A nanobody against a thermonuclease family protein

How does a binder grip a surface where acidic side chains lie among greasy ones? Burying a carboxylate without a partner costs energy, yet nonpolar patches reward close cover. That was the problem posed by this site on a bacterial thermonuclease family protein. Every structure and binding effect described here was computed, and none was measured.

Target sequence: MSSTAPSNSENDLYTYKAKITSVYDGDTVTANVDLGFKTWAHGEKIRLYRINTPEVRGVERPQGLISRDWLREKLMDKEVLIRTVRDKKGKYGRYLAEIFLDGVNINEQLVEEGLAEYKEY

Starting nanobody: QVKLEESGGGLVQAGRSLRLSCAASEHVSSNYFMGWFRQAPGKERESVAVINLNGGSTSYADSVKGRFTISRDNAKKTLYLQMNSLKPEDTAVYYCAAFGVYLRGGTSWGQGTQVTVSS

Predicted structure:
Amino acid sequence: MSSTAPSNSENDLYTYKAKITSVYDGDTVTANVDLGFKTWAHGEKIRLYRINTPEVRGVERPQGLISRDWLREKLMDKEVLIRTVRDKKGKYGRYLAEIFLDGVNINEQLVEEGLAEYKEY
Amino acid sequence: QVKLEESGGGLVQAGRSLRLSCAASEHVSSNYFMGWFRQAPGKERESVAVINLNGGSTSYADSVKGRFTISRDNAKKTLYLQMNSLKPEDTAVYYCAAFGVYLRGGTSWGQGTQVTVSS
């Protein structure tokens, strides 16, 4: 690699403990994020990175509810690790992140379960 | 591509029951959903019930919850829709479908079976 700093590098990835407090759909949750030093970011909206799930409204609603309810069963009120991308909110006020429960990448598990698709580059 | 064939439709009085069947020509992958959809004259096709083939989770339209049950046989080649307490507003052509995460152009559709519920 050249001596220049990489764009969109691993330096944008941050890992935090968090507690999931709500699940809106199969790829969007709200969490209380432990920043350390007895400091929390409460009510942070997290968008699951690199995947899409069906919408919970309109014609996709039945499939969307299945993905959402699976994610709720899996994550509601659980302590997780979140690994954010760029450690910044996107244009919709959400962090992009991967969620790990007991060492398992939940973004990946949703796809393996047939409940989400990867977003392609 | 899997072929889907519905049966079990007919004319039935309100309050009675029908059971729809959907025979698949081959095993549908566990990474797929299957479901029942319906279309009444002059209306858009709507989802009635879906089942995720991985784990068996189901979802129902609000208008049919508690009355309709989607299920599969153990050989995983036949999908059923048990329709209890039928109402005139359930009158429609019912379609079976197999699809990935999303309902799109690659969806396998049956030809439909008519259900008519008389008052």

Numbering ran sequentially along each chain, with no antibody scheme. At the start, the binder's F33 in CDR1, framework S47, and V50, N52 and S59 in CDR2 lay against the target helix bearing P62, Q63 and I66. CDR3 reached the target loops around P54 and E117. Each round was compared with the best design so far, the incumbent.

1. We begin with G100R, at a CDR3 glycine that had no steady contact with the target. Predicted affinity was about maintained, and the incumbent stayed. The arginine only grazed target E117, apparently too little for its charge to matter.

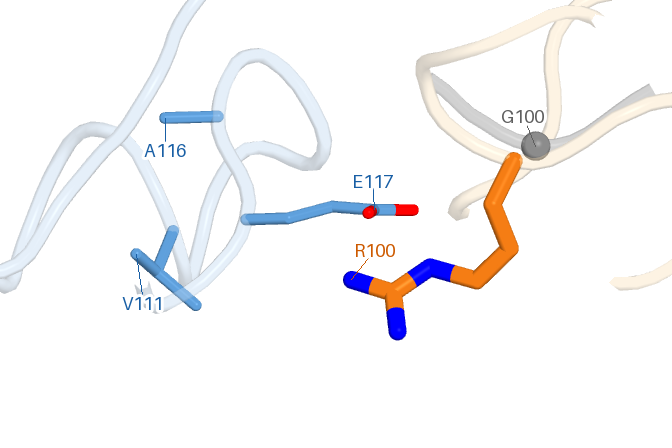
G100R beside target V111, A116 and E117, with the old side chain gray, the new one orange and target residues blue, as in all the close-ups. The close-ups each come from a single predicted structure, whose polar contacts are dashed; the text goes by what most predictions agree on, which may be fewer bonds.

2. Next came V50S+Y102N. V50 rested on target P62, while Y102 in CDR3 lay across target N52, T53, P54, E60 and E117 and hydrogen-bonded to the T53 backbone. The pair came out worse in the prediction and was dropped. No reliable complex emerged. Both substitutions gave up nonpolar surface, a plausible cost, but their shares could not be separated.

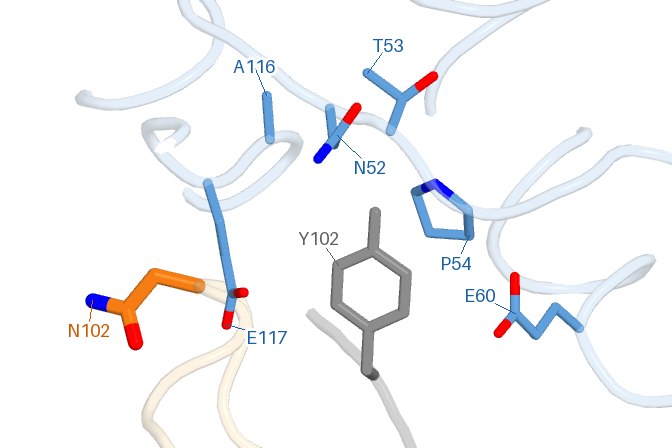
Y102N overlaid on the incumbent's pose, near target T53, P54, E60 and E117.

3. Y102R replaced that same tyrosine, spread over the target's P54 loop, on its own. It yielded a binder predicted to be tighter, which became the incumbent. The arginine gave up the bond to T53 but still lay along target P54, E60 and E117, and it formed salt bridges with E55 and E60. Framework F37 and S47 also gained contact with target V59. A long side chain with a positive tip seemed to suit this acidic corner.

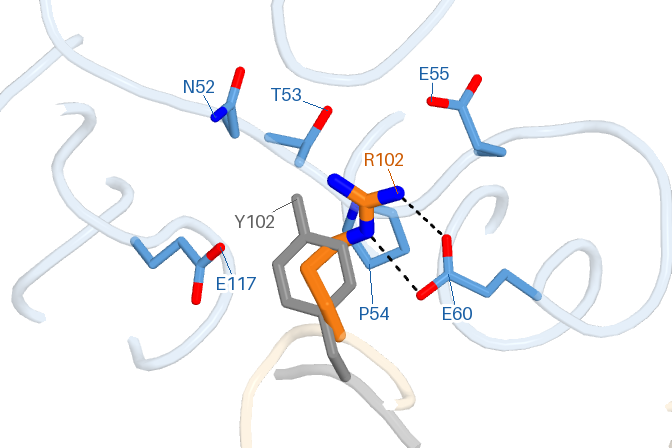
Y102R among target P54, E55, E60 and E117.

4. F33I altered the CDR1 ring that sat on target Q63 and I66. It likely disfavored complex formation strongly, and was discarded. The model could not place the variant with confidence. Isoleucine is hydrophobic too, so the ring's reach and flat shape were probably what mattered.

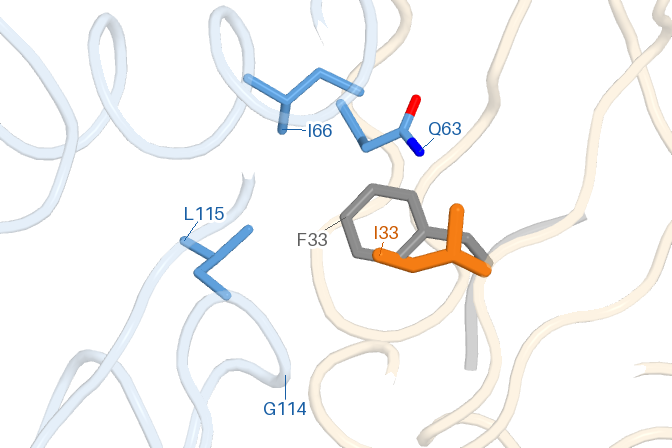
F33I overlaid on the incumbent's pose, near target Q63 and I66.

5. S59L changed a CDR2 serine that touched target P62 and I66 and hydrogen-bonded to the P62 backbone. Predicted affinity fell steeply, and the serine stayed. There was no trustworthy pose to inspect, but leucine has no hydroxyl to offer and may also have crowded the helix.

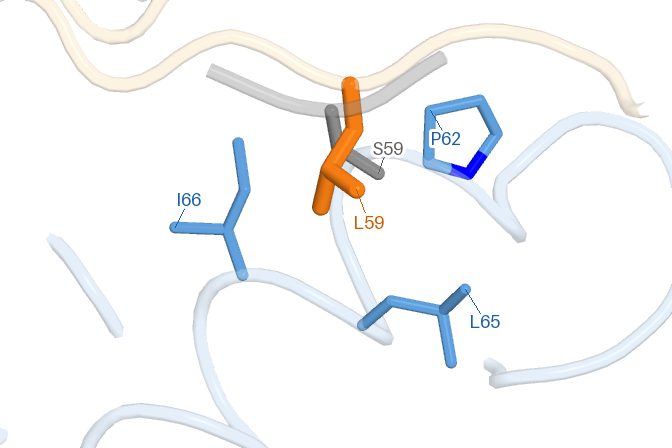
S59L beside target P62, L65 and I66.

6. T58N+S59L combined that leucine with a substitution at the neighboring threonine, which only brushed target I66. Against the incumbent, the computed result was far worse, and the pair was rejected. Again the binder found no dependable placement. S59L had done as much alone, so we learned only that N58 did not rescue it.

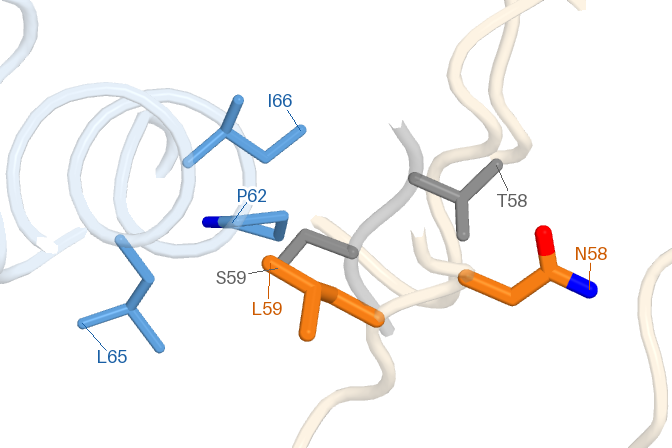
T58N+S59L beside target P62, L65 and I66.

7. In V50I+L103I, the valine now lay on target P62 and Q63, while L103 in CDR3 covered target V59 and E60 and bonded to E60 through its own backbone. The pair yielded a much looser binder in the model and was not kept. I50 additionally reached target I66, but I103 left V59 and E60 and merely skimmed Q63. Binder F37 and S47 lost target V59, and F33 lost Q63. Either substitution might have shifted the fit: modest changes of shape need not be harmless.

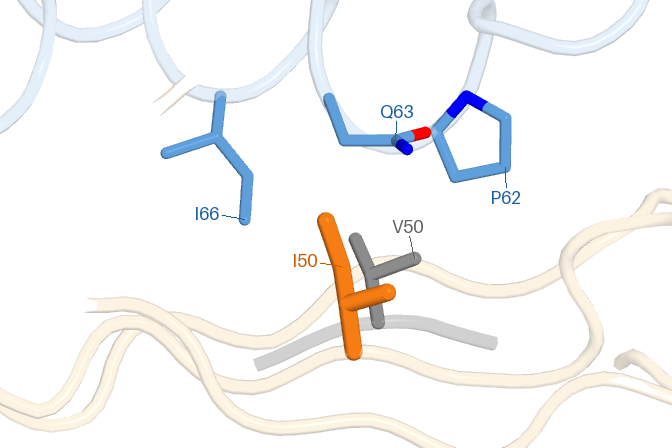
V50I beside target P62, Q63 and I66.

8. Then came N54R+G100R. N54 in CDR2 touched target E113 and hydrogen-bonded to the backbones of E112 and E113, whereas G100 had no steady partner. Together they likely favored complex formation, and both entered the incumbent. R54 kept the E112 bond and the contact with E113, while R100 grazed target G114 and E117. With no new salt bridge, the contacts did not explain the gain, though general attraction to an acidic surface might. G100R had been neutral in an earlier background, but N54R was never tried alone, so the credit stayed with the pair.

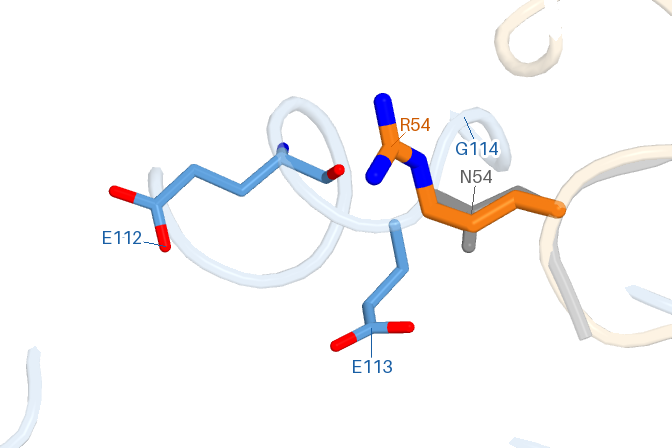
N54R beside target E112, E113 and G114.

9. R102L replaced the arginine bridging target E55 and E60. Predicted affinity decreased, so the arginine remained. Leucine lay on target T53, P54 and E117 but could not pair with the acids, and binder F37 and S47 lost target V59. A new salt bridge from binder D62 to target R61 evidently did not compensate. Nonpolar contact alone seemed a poorer answer here.

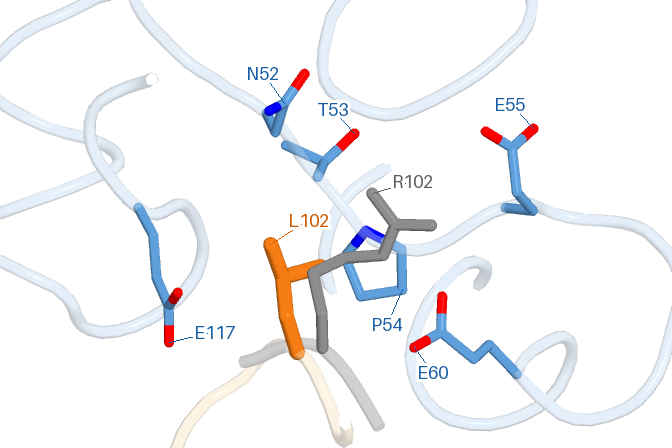
R102L among target T53, P54, E55, E60 and E117.

10. R102S+L103F changed the same bridging arginine and the leucine covering target V59 and E60. The prediction rated this worse than the incumbent, and it was set aside. S102 scarcely reached target E60 and E117. F103 still covered V59 and E60 but lacked the backbone bond, and the framework again lost V59, although binder R100 gained a salt bridge to target E117. The missing charge at 102 fitted the previous round, but the phenylalanine could have contributed.

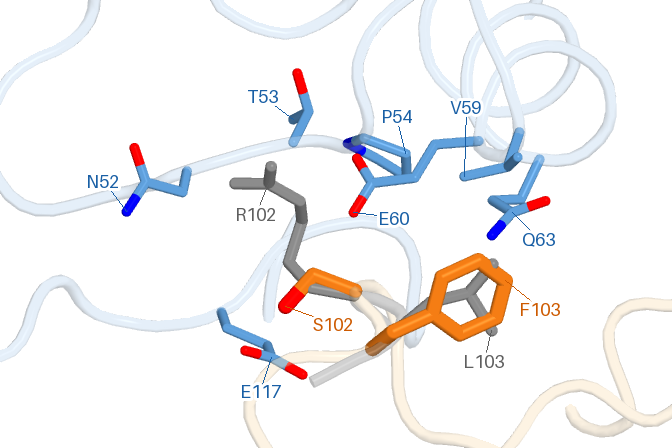
R102S+L103F near target P54, V59, E60 and E117.

11. V50Y put a large ring where the valine met target P62 and Q63. This gave a binder predicted to be far looser, and the valine was retained. No credible pose was found. The likeliest reading was that tyrosine had no room against the helix.

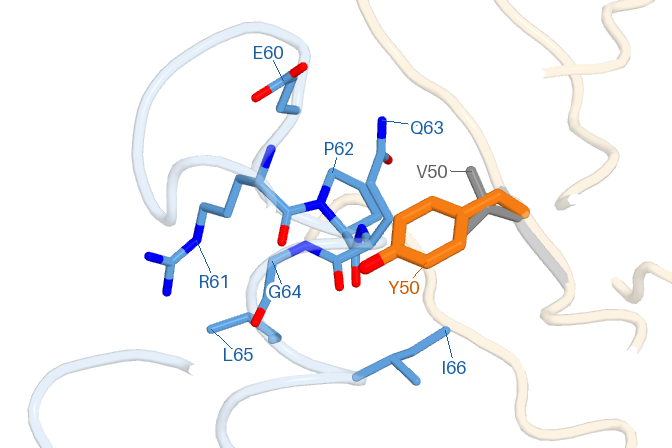
V50Y overlaid on the incumbent's pose, near target P62, Q63 and I66.

12. V101I+R102Y enlarged the CDR3 valine nestled among target P54, L115, A116 and E117, and swapped the bridging arginine back to tyrosine. The pair likely disfavored complex formation by a wide margin and was dropped. Y102 recovered its original contacts, without the salt bridges, and I101 lost target A116. Binder F33 lost target Q63, and the framework lost V59. Round 3 suggested that the tyrosine bore some of the cost, leaving the isoleucine's share uncertain.

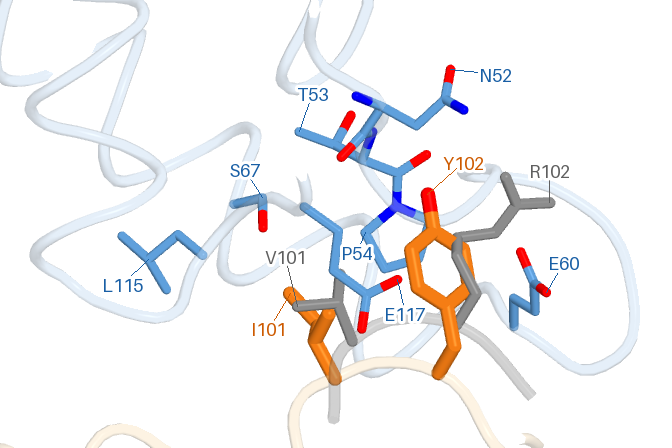
V101I+R102Y near target T53, P54, E60, L115 and E117.

13. N31Y changed a CDR1 asparagine in glancing contact with target G114. Modelled affinity held roughly level, and the incumbent stood. The tyrosine found no steady partner, although binder Y32 settled against G114. Position 31 appeared too peripheral for a ring to help.

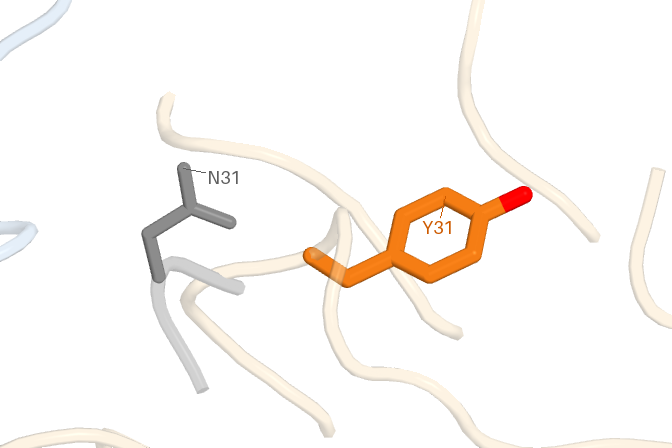
N31Y with the old binder overlaid on the new pose, and no target residue near enough to draw.

14. F33G removed the side chain lying on target Q63 and I66. The computed outcome was far worse, and the phenylalanine stayed. Glycine hardly touched I66, and the losses spread: binder S47 left target V59, binder S57 left I66, and binder N52 lost its bond to the target G114 backbone. Taken with F33I, this suggested that the ring helped seat the whole binding face.

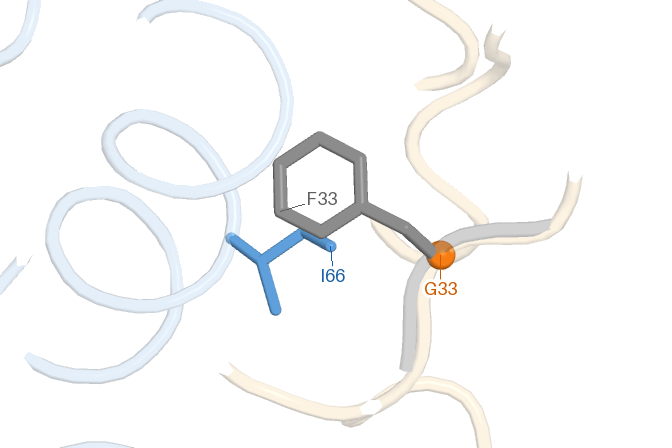
F33G near target I66, with the old binder overlaid on the new pose.

15. T58V exchanged a hydroxyl for a methyl on the CDR2 residue brushing target I66. It yielded a binder predicted to be about equivalent, and was not carried forward. Valine touched I66 just as lightly, so the hydroxyl probably contributed little.

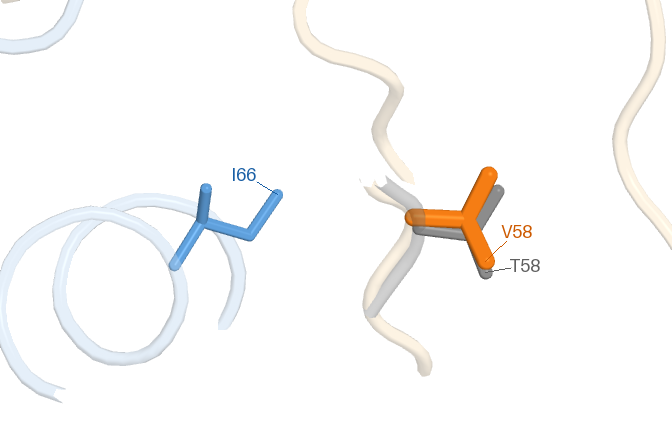
T58V beside target I66.

16. N52A trimmed the binder's CDR2 asparagine, which hydrogen-bonded to the target G114 backbone. It likely left complex formation largely unaffected, and the incumbent was unchanged. Alanine rested on target I66 instead. Binder R100 gained a salt bridge to target E117, while binder R102 drew away from P54 and E117. The hydrogen bond was apparently dispensable, or offset by these adjustments.

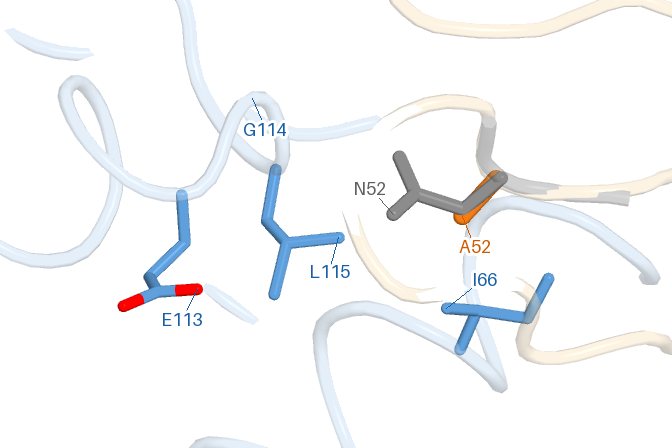
N52A among target I66, E113, G114 and L115.

17. G55I added a side chain at a CDR2 glycine with no steady target contact. Predicted affinity increased, and the variant became the incumbent. The isoleucine settled against target E113 and L115, while binder Y32 gained target G114 and binder R102 gained T53. It plausibly covered unused nonpolar surface, on the leucine and on the glutamate's carbon stem.

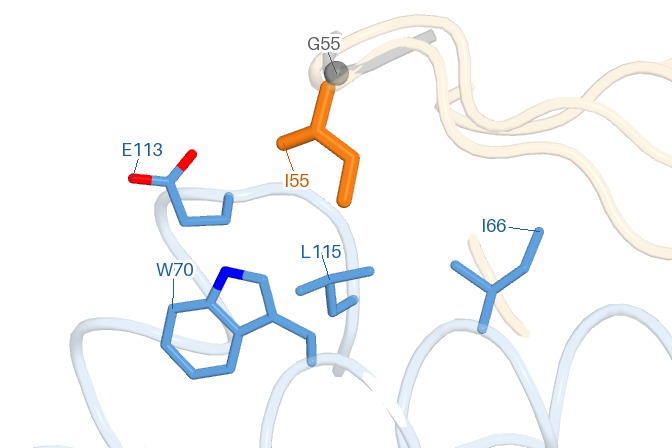
G55I near target I66, W70, E113 and L115.

That design, N54R+G55I+G100R+Y102R, was the best overall. It was predicted to bind far better than the starting nanobody, with a confidently modelled interface.

Final nanobody: QVKLEESGGGLVQAGRSLRLSCAASEHVSSNYFMGWFRQAPGKERESVAVINLRIGSTSYADSVKGRFTISRDNAKKTLYLQMNSLKPEDTAVYYCAAFRVRLRGGTSWGQGTQVTVSS

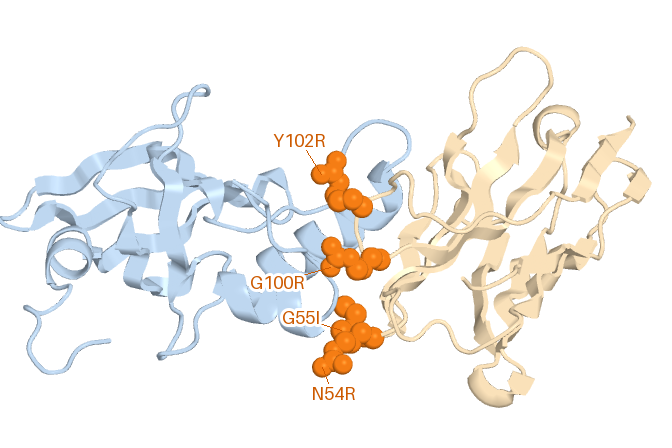
The whole final complex, with the target pale blue, the binder pale orange and the side chains that differ from the start as orange spheres.

So what did this target want? Against its P62, Q63 and I66 helix, the predictions favored a close fit: the binder's aromatic F33, compact V50 and small, hydrogen-bonding S59. At target E55 and E60 they favored a long positive side chain, with arginine at 102 preferred to tyrosine or leucine. Beside target E113 and L115 they favored hydrophobic bulk at 55, and the arginines at 54 and 100 helped as a pair.

Binder V101 and L103 were best left in place, though they were only changed alongside other substitutions. Binder R104, bridging target E117, and the framework residues on target V59 completed the interface but were never varied. Positions 31, 52 and 58 each tolerated a substitution without gain. The predictions argued against losing the ring at 33, putting tyrosine at 50 or leucine at 59, and giving up the charge at 102.